Minibinder substitutions against a bacterial nucleotidyltransferase domain-containing protein

The surface covered on this bacterial nucleotidyltransferase domain-containing protein ran from a helix bearing a tryptophan, a tyrosine and a lysine, across strands with hydrophobic and acidic side chains, to an aromatic patch on another helix. A 79-residue minibinder lay against it through two helices. All structures and binding outcomes here were predicted from modeled interfaces, and none was measured.

Target sequence: MIKQKYQKELNKLSKQIIENYKPEKIILFGSLANGKIGEDSDIDLLVVKNTKKDYWQRVKDISKAIGNISIDVPKDIINITPKELKHRLSIGDYFVKDIINHGKVIYEKH

Starting binder sequence: GLTEEEEEELKEDIEELLKVIDKNLELYVEAGDELYLRSKAALHTAMALDSINKIIEQLPSVAEESKERVKEIFKKYLQ

The binder's first helix met target Trp56 and Lys60, while its second stretched from target Tyr94 and Phe95, past Asp76 and Ile78, to Asp54 and Tyr55. Every substitution was made in the binder. Each design was built on and compared with the baseline, meaning the best design so far, initially the starting sequence.

With Val20Ile+Ser51Leu, predicted affinity fell sharply. Binder Val20 had rested against target Trp56, and Ser51 had hydrogen-bonded to target Asp54 and the backbone of Trp56. Leucine cannot make those bonds with its side chain, which offered a possible explanation, but the binder could not be placed reliably enough to read new contacts.

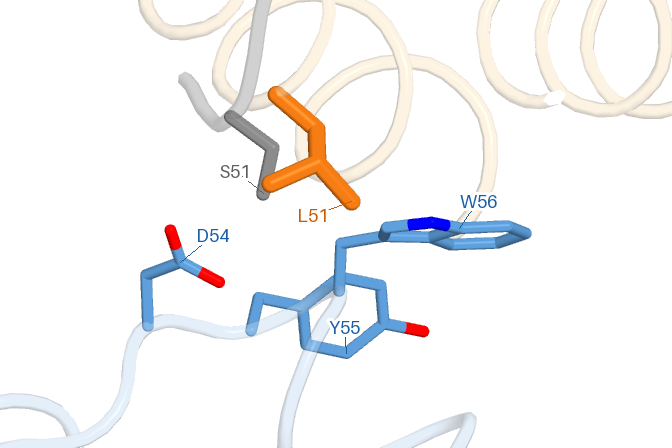
Ser51Leu beside target Asp54, Tyr55 and Trp56, with the old side chain gray, the new one orange and target residues blue. Throughout, dashed lines are the polar contacts of just the one model drawn; some don't hold up in repeat predictions, and the text doesn't count them.

Asp50Ser+Ser51Trp was predicted to destabilize the complex severely. Removing binder Asp50 might have eased its repulsion with target Asp54, but the design also put a bulky indole in place of the small, hydrogen-bonding Ser51. No trustworthy binding arrangement emerged, so crowding remained only a guess.

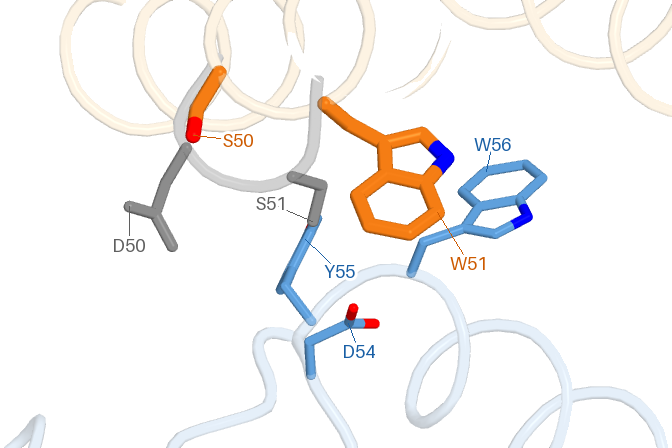
Ser51Trp and Asp50Ser near target Asp54, Tyr55 and Trp56.

The predicted effect of Asp13Ser+Ser51Val was strongly negative. Binder Asp13, in the first helix, had hydrogen-bonded to target Trp56 and formed a salt bridge with Lys60, whereas serine hardly reached either. Valine at 51 touched target Asp54, Tyr55 and Trp56 without the serine's hydrogen bonds, and binder Lys54 lost its salt bridge to target Asp54. Polar anchoring thus appeared weaker on both helices.

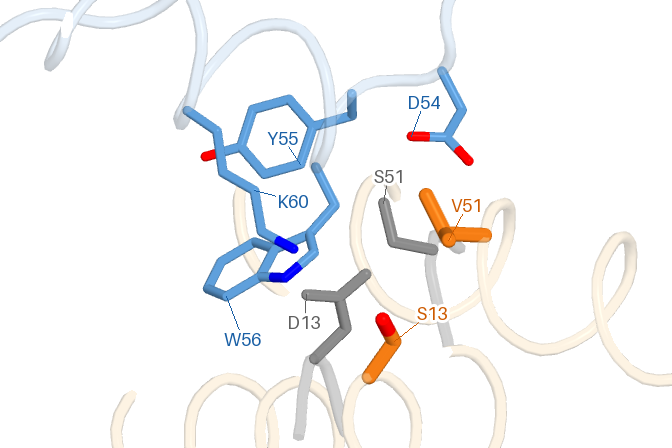
Ser51Val and Asp13Ser with target Asp54, Tyr55, Trp56 and Lys60.

Asp13Trp+Leu43Tyr was predicted to be damaging. Tryptophan at 13 lay against target Trp56, Val59 and Lys60 but gave up the aspartate's polar bonds, and binder Glu16 and Val20 lost touch with Trp56. In the second helix, tyrosine at 43 kept the leucine's contacts with target Ile78 and Phe95 while exchanging Arg88 for Val96. Either substitution could have been responsible.

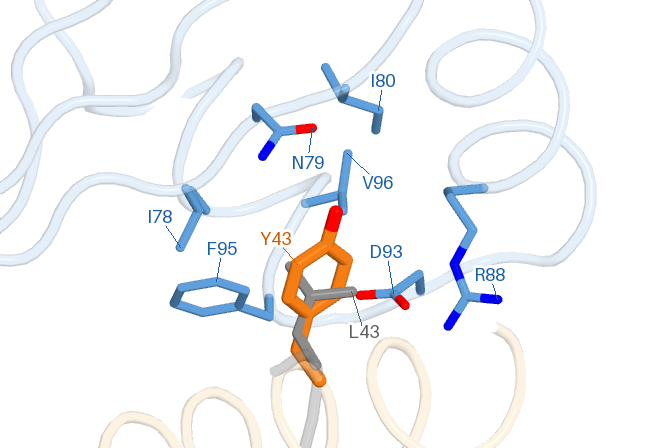
Leu43Tyr among target Ile78, Ile80, Arg88, Phe95 and Val96.

Predicted affinity dropped with Leu35Ile+Met47Trp. Binder Leu35 had leaned on target Tyr94, but isoleucine found no lasting partner. Tryptophan at 47 retained the methionine's contact with target Tyr55 and added Ile78 and Ile80. However, binder Ser51 lost its hydrogen bonds and Lys54 its salt bridge, suggesting that the large ring might have displaced that end of the helix.

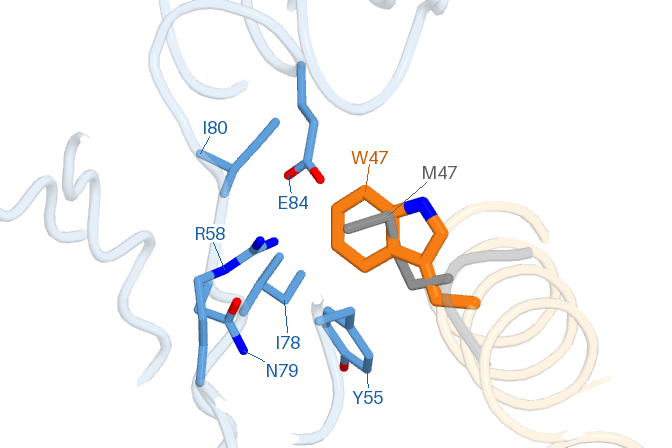
Met47Trp near target Tyr55, Ile78 and Ile80.

Ser39Pro+Ser51Pro had a negative predicted effect. Proline at 39 still touched target Phe95, while proline at 51 traded the serine's hydrogen bonds for contact with target Tyr55 and Trp56. Binder His44 gained a hydrogen bond to target Tyr55, and Leu35 left Tyr94. Since proline lacks a backbone amide hydrogen, it may also have strained the second helix.

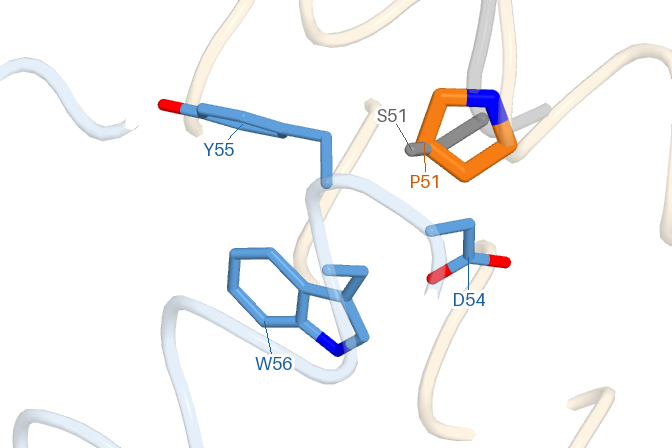
Ser51Pro next to target Asp54, Tyr55 and Trp56.

Glu16His+Lys40Ile was predicted to destabilize the complex. Histidine at 16 stayed against target Trp56, as glutamate had. Binder Lys40 had formed salt bridges with target Asp42, Asp44 and Asp76, whereas isoleucine touched only Phe29 and Phe95. Leaving that acidic cluster without a positive partner seemed the likelier cost.

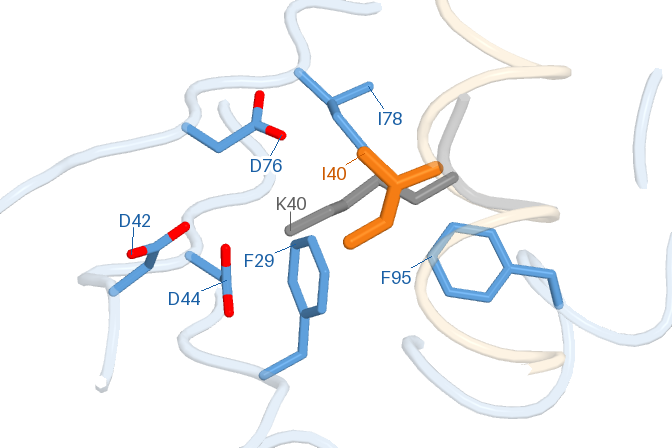
Lys40Ile with target Phe29, Asp42, Asp44, Asp76 and Phe95.

For Ala48Tyr+Ser51Arg, predicted affinity fell steeply. Binder Ala48 had only grazed target Tyr55, and Ser51 lay one helical turn away, bonded to target Asp54 and the Trp56 backbone. Two large side chains may not have fitted there, even though arginine could in principle pair with aspartate. The modeled placement was too uncertain to tell.

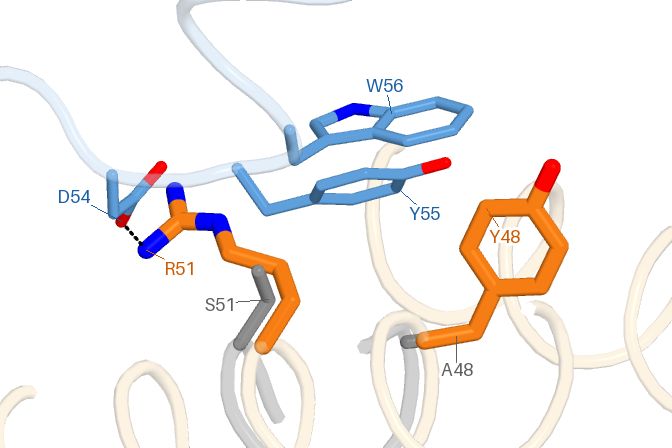
Ser51Arg and Ala48Tyr beside target Asp54, Tyr55 and Trp56.

Lys40Arg+Ile55Lys was predicted to stabilize the complex, and it became the baseline. Arginine at 40 kept the salt bridges to target Asp44 and Asp76 and the contact with Phe95, though not the bridge to Asp42. Binder Ile55 had lacked a consistent partner, but lysine there took over the salt bridge to target Asp54 from binder Lys54. Binder Tyr36 also gained contact with target Tyr94, and Ser51 with Tyr55. Both new side chains plausibly suited their acidic surroundings, although their contributions could not be separated.

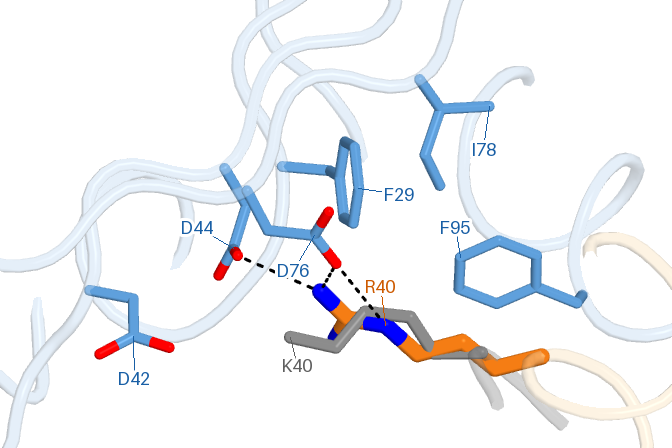
Lys40Arg facing target Asp42, Asp44, Asp76 and Phe95.

The predicted effect of Met47His+Lys54Asp was heavily negative. In this baseline, binder Met47 touched target Tyr55 and Glu84, and histidine kept only Tyr55. The new binder Asp54 sat close to the target's own Asp54, replacing a positive neighbor with a negative one, and binder Lys55 lost its close packing against that target residue. Charge repulsion was a plausible cause.

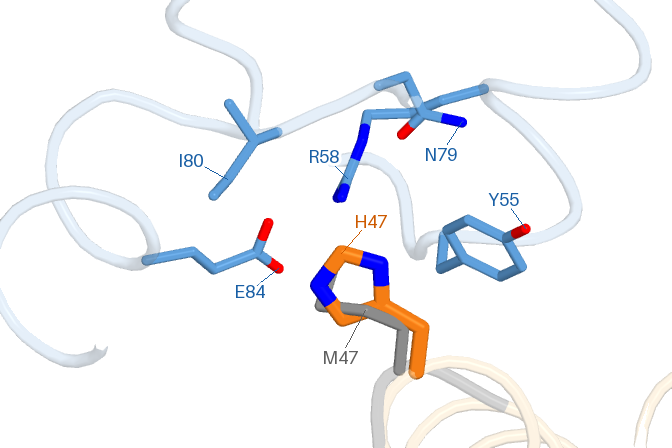
Met47His near target Tyr55, Ile80 and Glu84.

Glu16Val+Ser51Tyr was predicted to be very damaging. Valine at 16 preserved contact with target Trp56, although neighboring binder Val20 lost it. Tyrosine at 51 pressed against target Asp54 and Trp56 but made none of the serine's hydrogen bonds, again suggesting that added contact was a poor substitute for them.

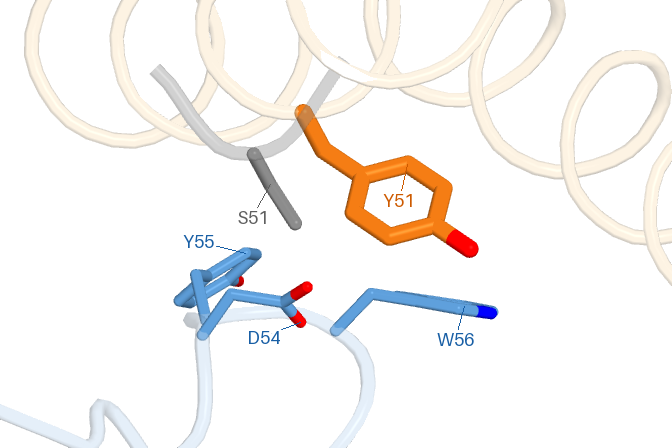
Ser51Tyr against target Asp54, Tyr55 and Trp56.

Ala46Arg+Lys54Ala was predicted to be tolerated, with little change, and the baseline was kept. Binder Ala46 had scarcely met target Arg88, and arginine brought a like charge near it. Alanine at 54 still touched target Asp54. Unless opposing effects canceled, the lysine at 54 was dispensable, perhaps because binder Lys55 now supplied the salt bridge.

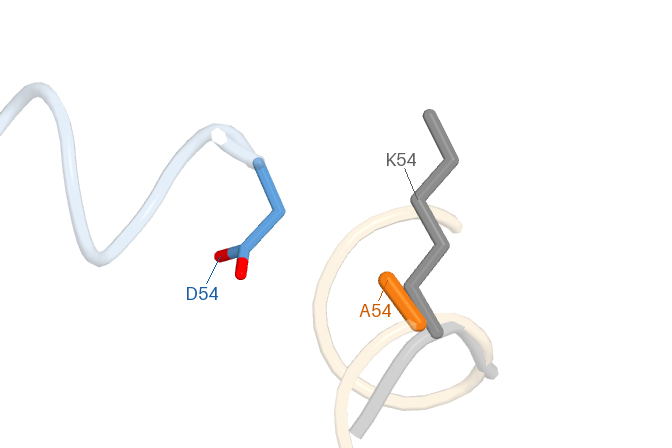
Lys54Ala beside target Asp54.

Leu35Lys+Ser51Met brought a large fall in predicted affinity. Lysine at 35 maintained the leucine's contact with target Tyr94, though binder Tyr36 lost its own. Methionine at 51 lay along target Asp54, Tyr55 and Trp56 without hydrogen bonding. Even a flexible side chain apparently could not stand in for the serine's hydroxyl.

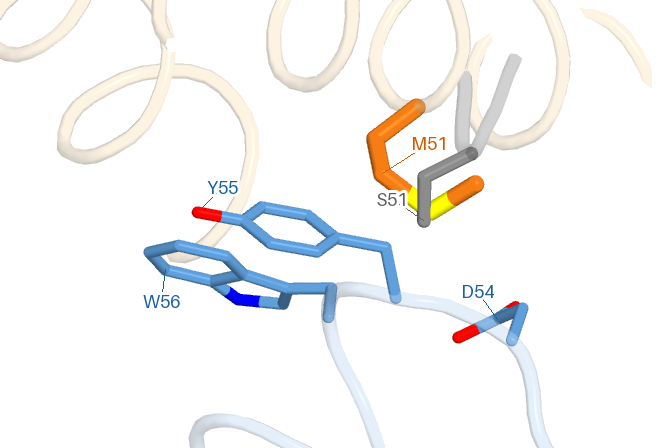
Ser51Met alongside target Asp54, Tyr55 and Trp56.

Asp13Asn+Leu17Gly was predicted to destabilize the complex greatly. Asparagine at 13 reduced the salt bridge with target Lys60 to a hydrogen bond and no longer rested on Trp56. Glycine at 17 removed most of the leucine's contact with that ring, and binder Ser51 lost its hydrogen bond to target Asp54. Uncovering the tryptophan probably mattered, as may glycine's tendency to loosen helices.

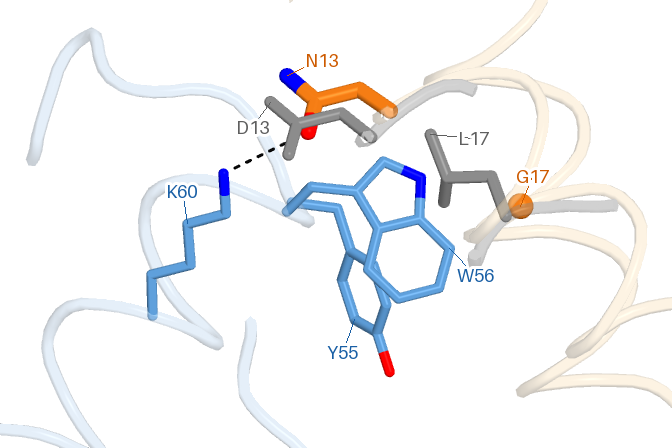
Asp13Asn and Leu17Gly near target Tyr55, Trp56 and Lys60.

Predicted affinity was essentially unchanged by Glu16Asp+Tyr36Glu, and neither substitution was carried forward. Aspartate at 16 still touched target Trp56. Binder Tyr36 had contacted target Tyr94, Phe95 and Asp98, of which glutamate kept only Phe95. Elsewhere, binder Leu43 gained contact with target Ile78, and His44 exchanged its Ile78 contact for a hydrogen bond to Asp76. These shifts may have compensated, or the tyrosine may have contributed little.

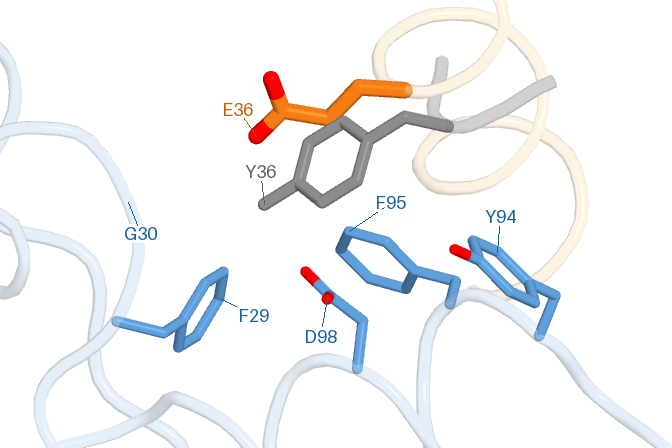
Tyr36Glu near target Tyr94, Phe95 and Asp98.

Leu17Arg+Ser39Lys had a strongly negative predicted effect. Binder Leu17 had covered target Trp56, and the small Ser39 had sat against target Tyr94 and Phe95. Long, charged side chains might have fitted poorly against both aromatic sites, but no dependable model of the complex was available to show it.

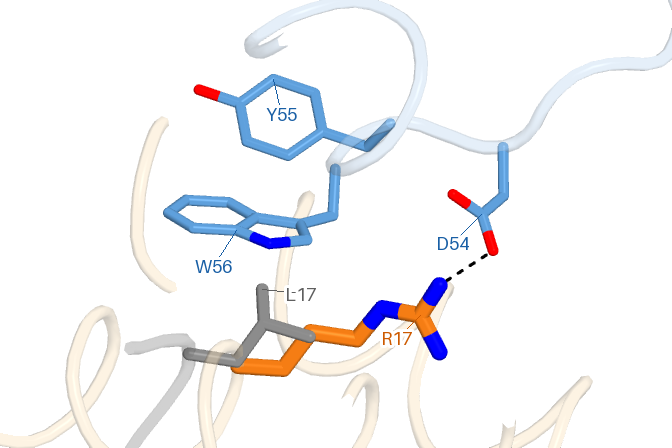
Leu17Arg near target Asp54, Tyr55 and Trp56.

With Leu43Phe+His44Phe, predicted affinity rose, and this design became the baseline. Binder Leu43 had touched target Arg88, Phe95 and Val96, and phenylalanine kept these while also reaching Ile78 and Ile80. Phenylalanine at 44 lay against target Ile78, as histidine had. Fuller coverage of this largely hydrophobic patch probably outweighed the loss of binder Arg40's salt bridge to target Asp44. The earlier tyrosine at 43 had not reached Ile80 and carried a polar hydroxyl, but its pairing with Asp13Trp prevented a clean comparison.

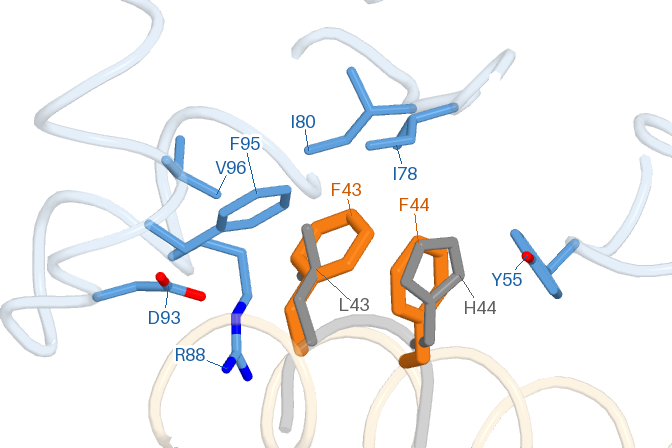
Leu43Phe and His44Phe among target Ile78, Ile80, Arg88, Phe95 and Val96.

Phe43Val+Lys55Asn was predicted to be severely damaging. Valine at 43 touched only target Phe95, giving up the phenylalanine's contacts with Ile78, Ile80, Arg88 and Val96. Asparagine at 55 removed a like-charge approach to target Lys60, but it lost the salt bridge to target Asp54 and made only faint contact there. Both the underfilled patch and the missing ion pair could have contributed.

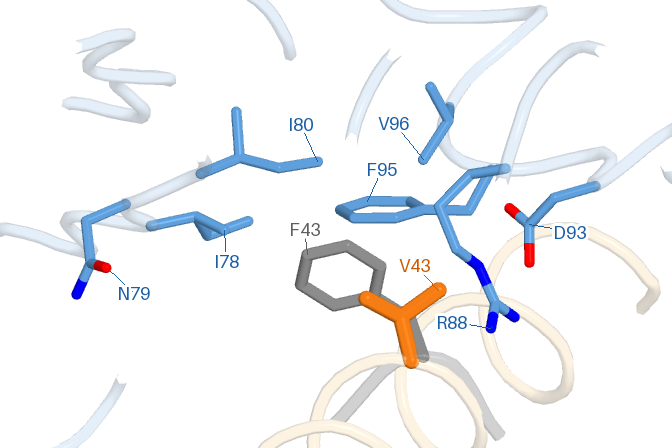
Phe43Val with target Ile78, Ile80, Arg88, Phe95 and Val96.

Predicted affinity declined with Glu9Thr+Leu17Arg. Binder Glu9 had formed a salt bridge with target Lys60, while threonine made no lasting contact. Arginine at 17 still lay against target Trp56, but binder Asp13 and Glu16 lost contact with that ring, and Asp13 also lost its bridge to Lys60. New second-helix contacts with target Tyr55 and Trp56 apparently did not make up for the loosened first helix.

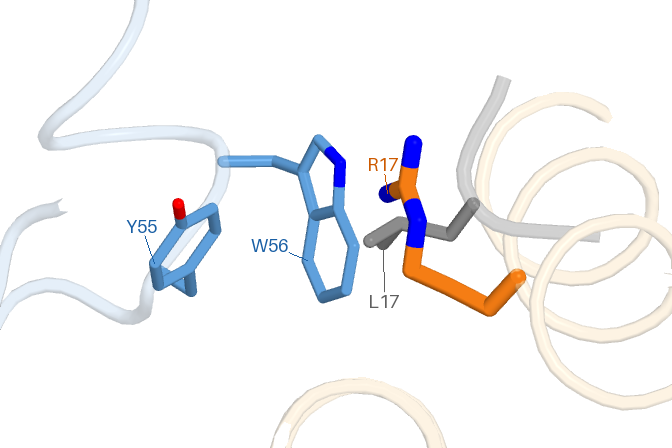
Leu17Arg beside target Tyr55 and Trp56.

The best design overall carried Lys40Arg+Leu43Phe+His44Phe+Ile55Lys. Its predicted affinity was far higher than that of the starting binder, and its interface was modeled with confidence.

Final binder sequence: GLTEEEEEELKEDIEELLKVIDKNLELYVEAGDELYLRSRAAFFTAMALDSINKKIEQLPSVAEESKERVKEIFKKYLQ

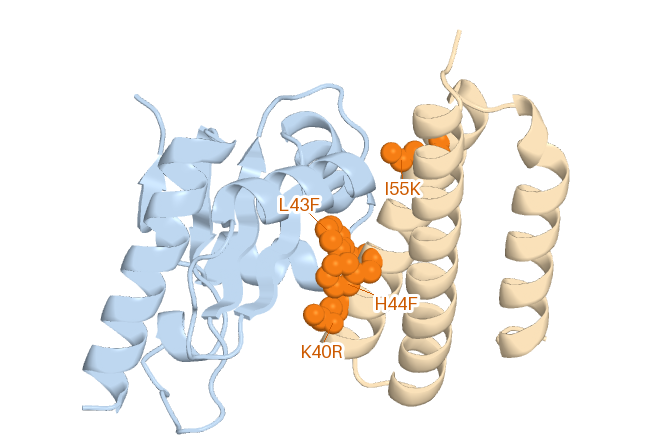
The whole final complex, with the target pale blue, the binder pale orange and the side chains that differ from the start as orange spheres.

Because substitutions always came in pairs, the preferences at single positions remained inferences. The predictions favored phenylalanines at binder 43 and 44, the first spanning target Ile78, Ile80, Arg88, Phe95 and Val96 and the second resting on Ile78. They also favored positive charges facing the target's aspartates, with arginine at binder 40 for Asp76 and lysine at 55 for Asp54. Serine was preferred at binder 51, hydrogen-bonded to target Asp54 and the Trp56 backbone, and every design that replaced it lowered predicted affinity. On the first helix, the favored arrangement kept Glu9 and Asp13 paired with target Lys60, and Leu17 and Val20 against Trp56.

Binder positions 16, 36, 46 and 54 accepted some change, while Leu35, Ser39 and Met47 were best left as they were among the designs tried. The predictions argued against bulky or nonpolar side chains at binder 51, a small one at 43, loss of charge at 9, 13, 40 or 55, glycine or arginine at 17, prolines in the second helix, and an acidic residue at binder 54 next to target Asp54.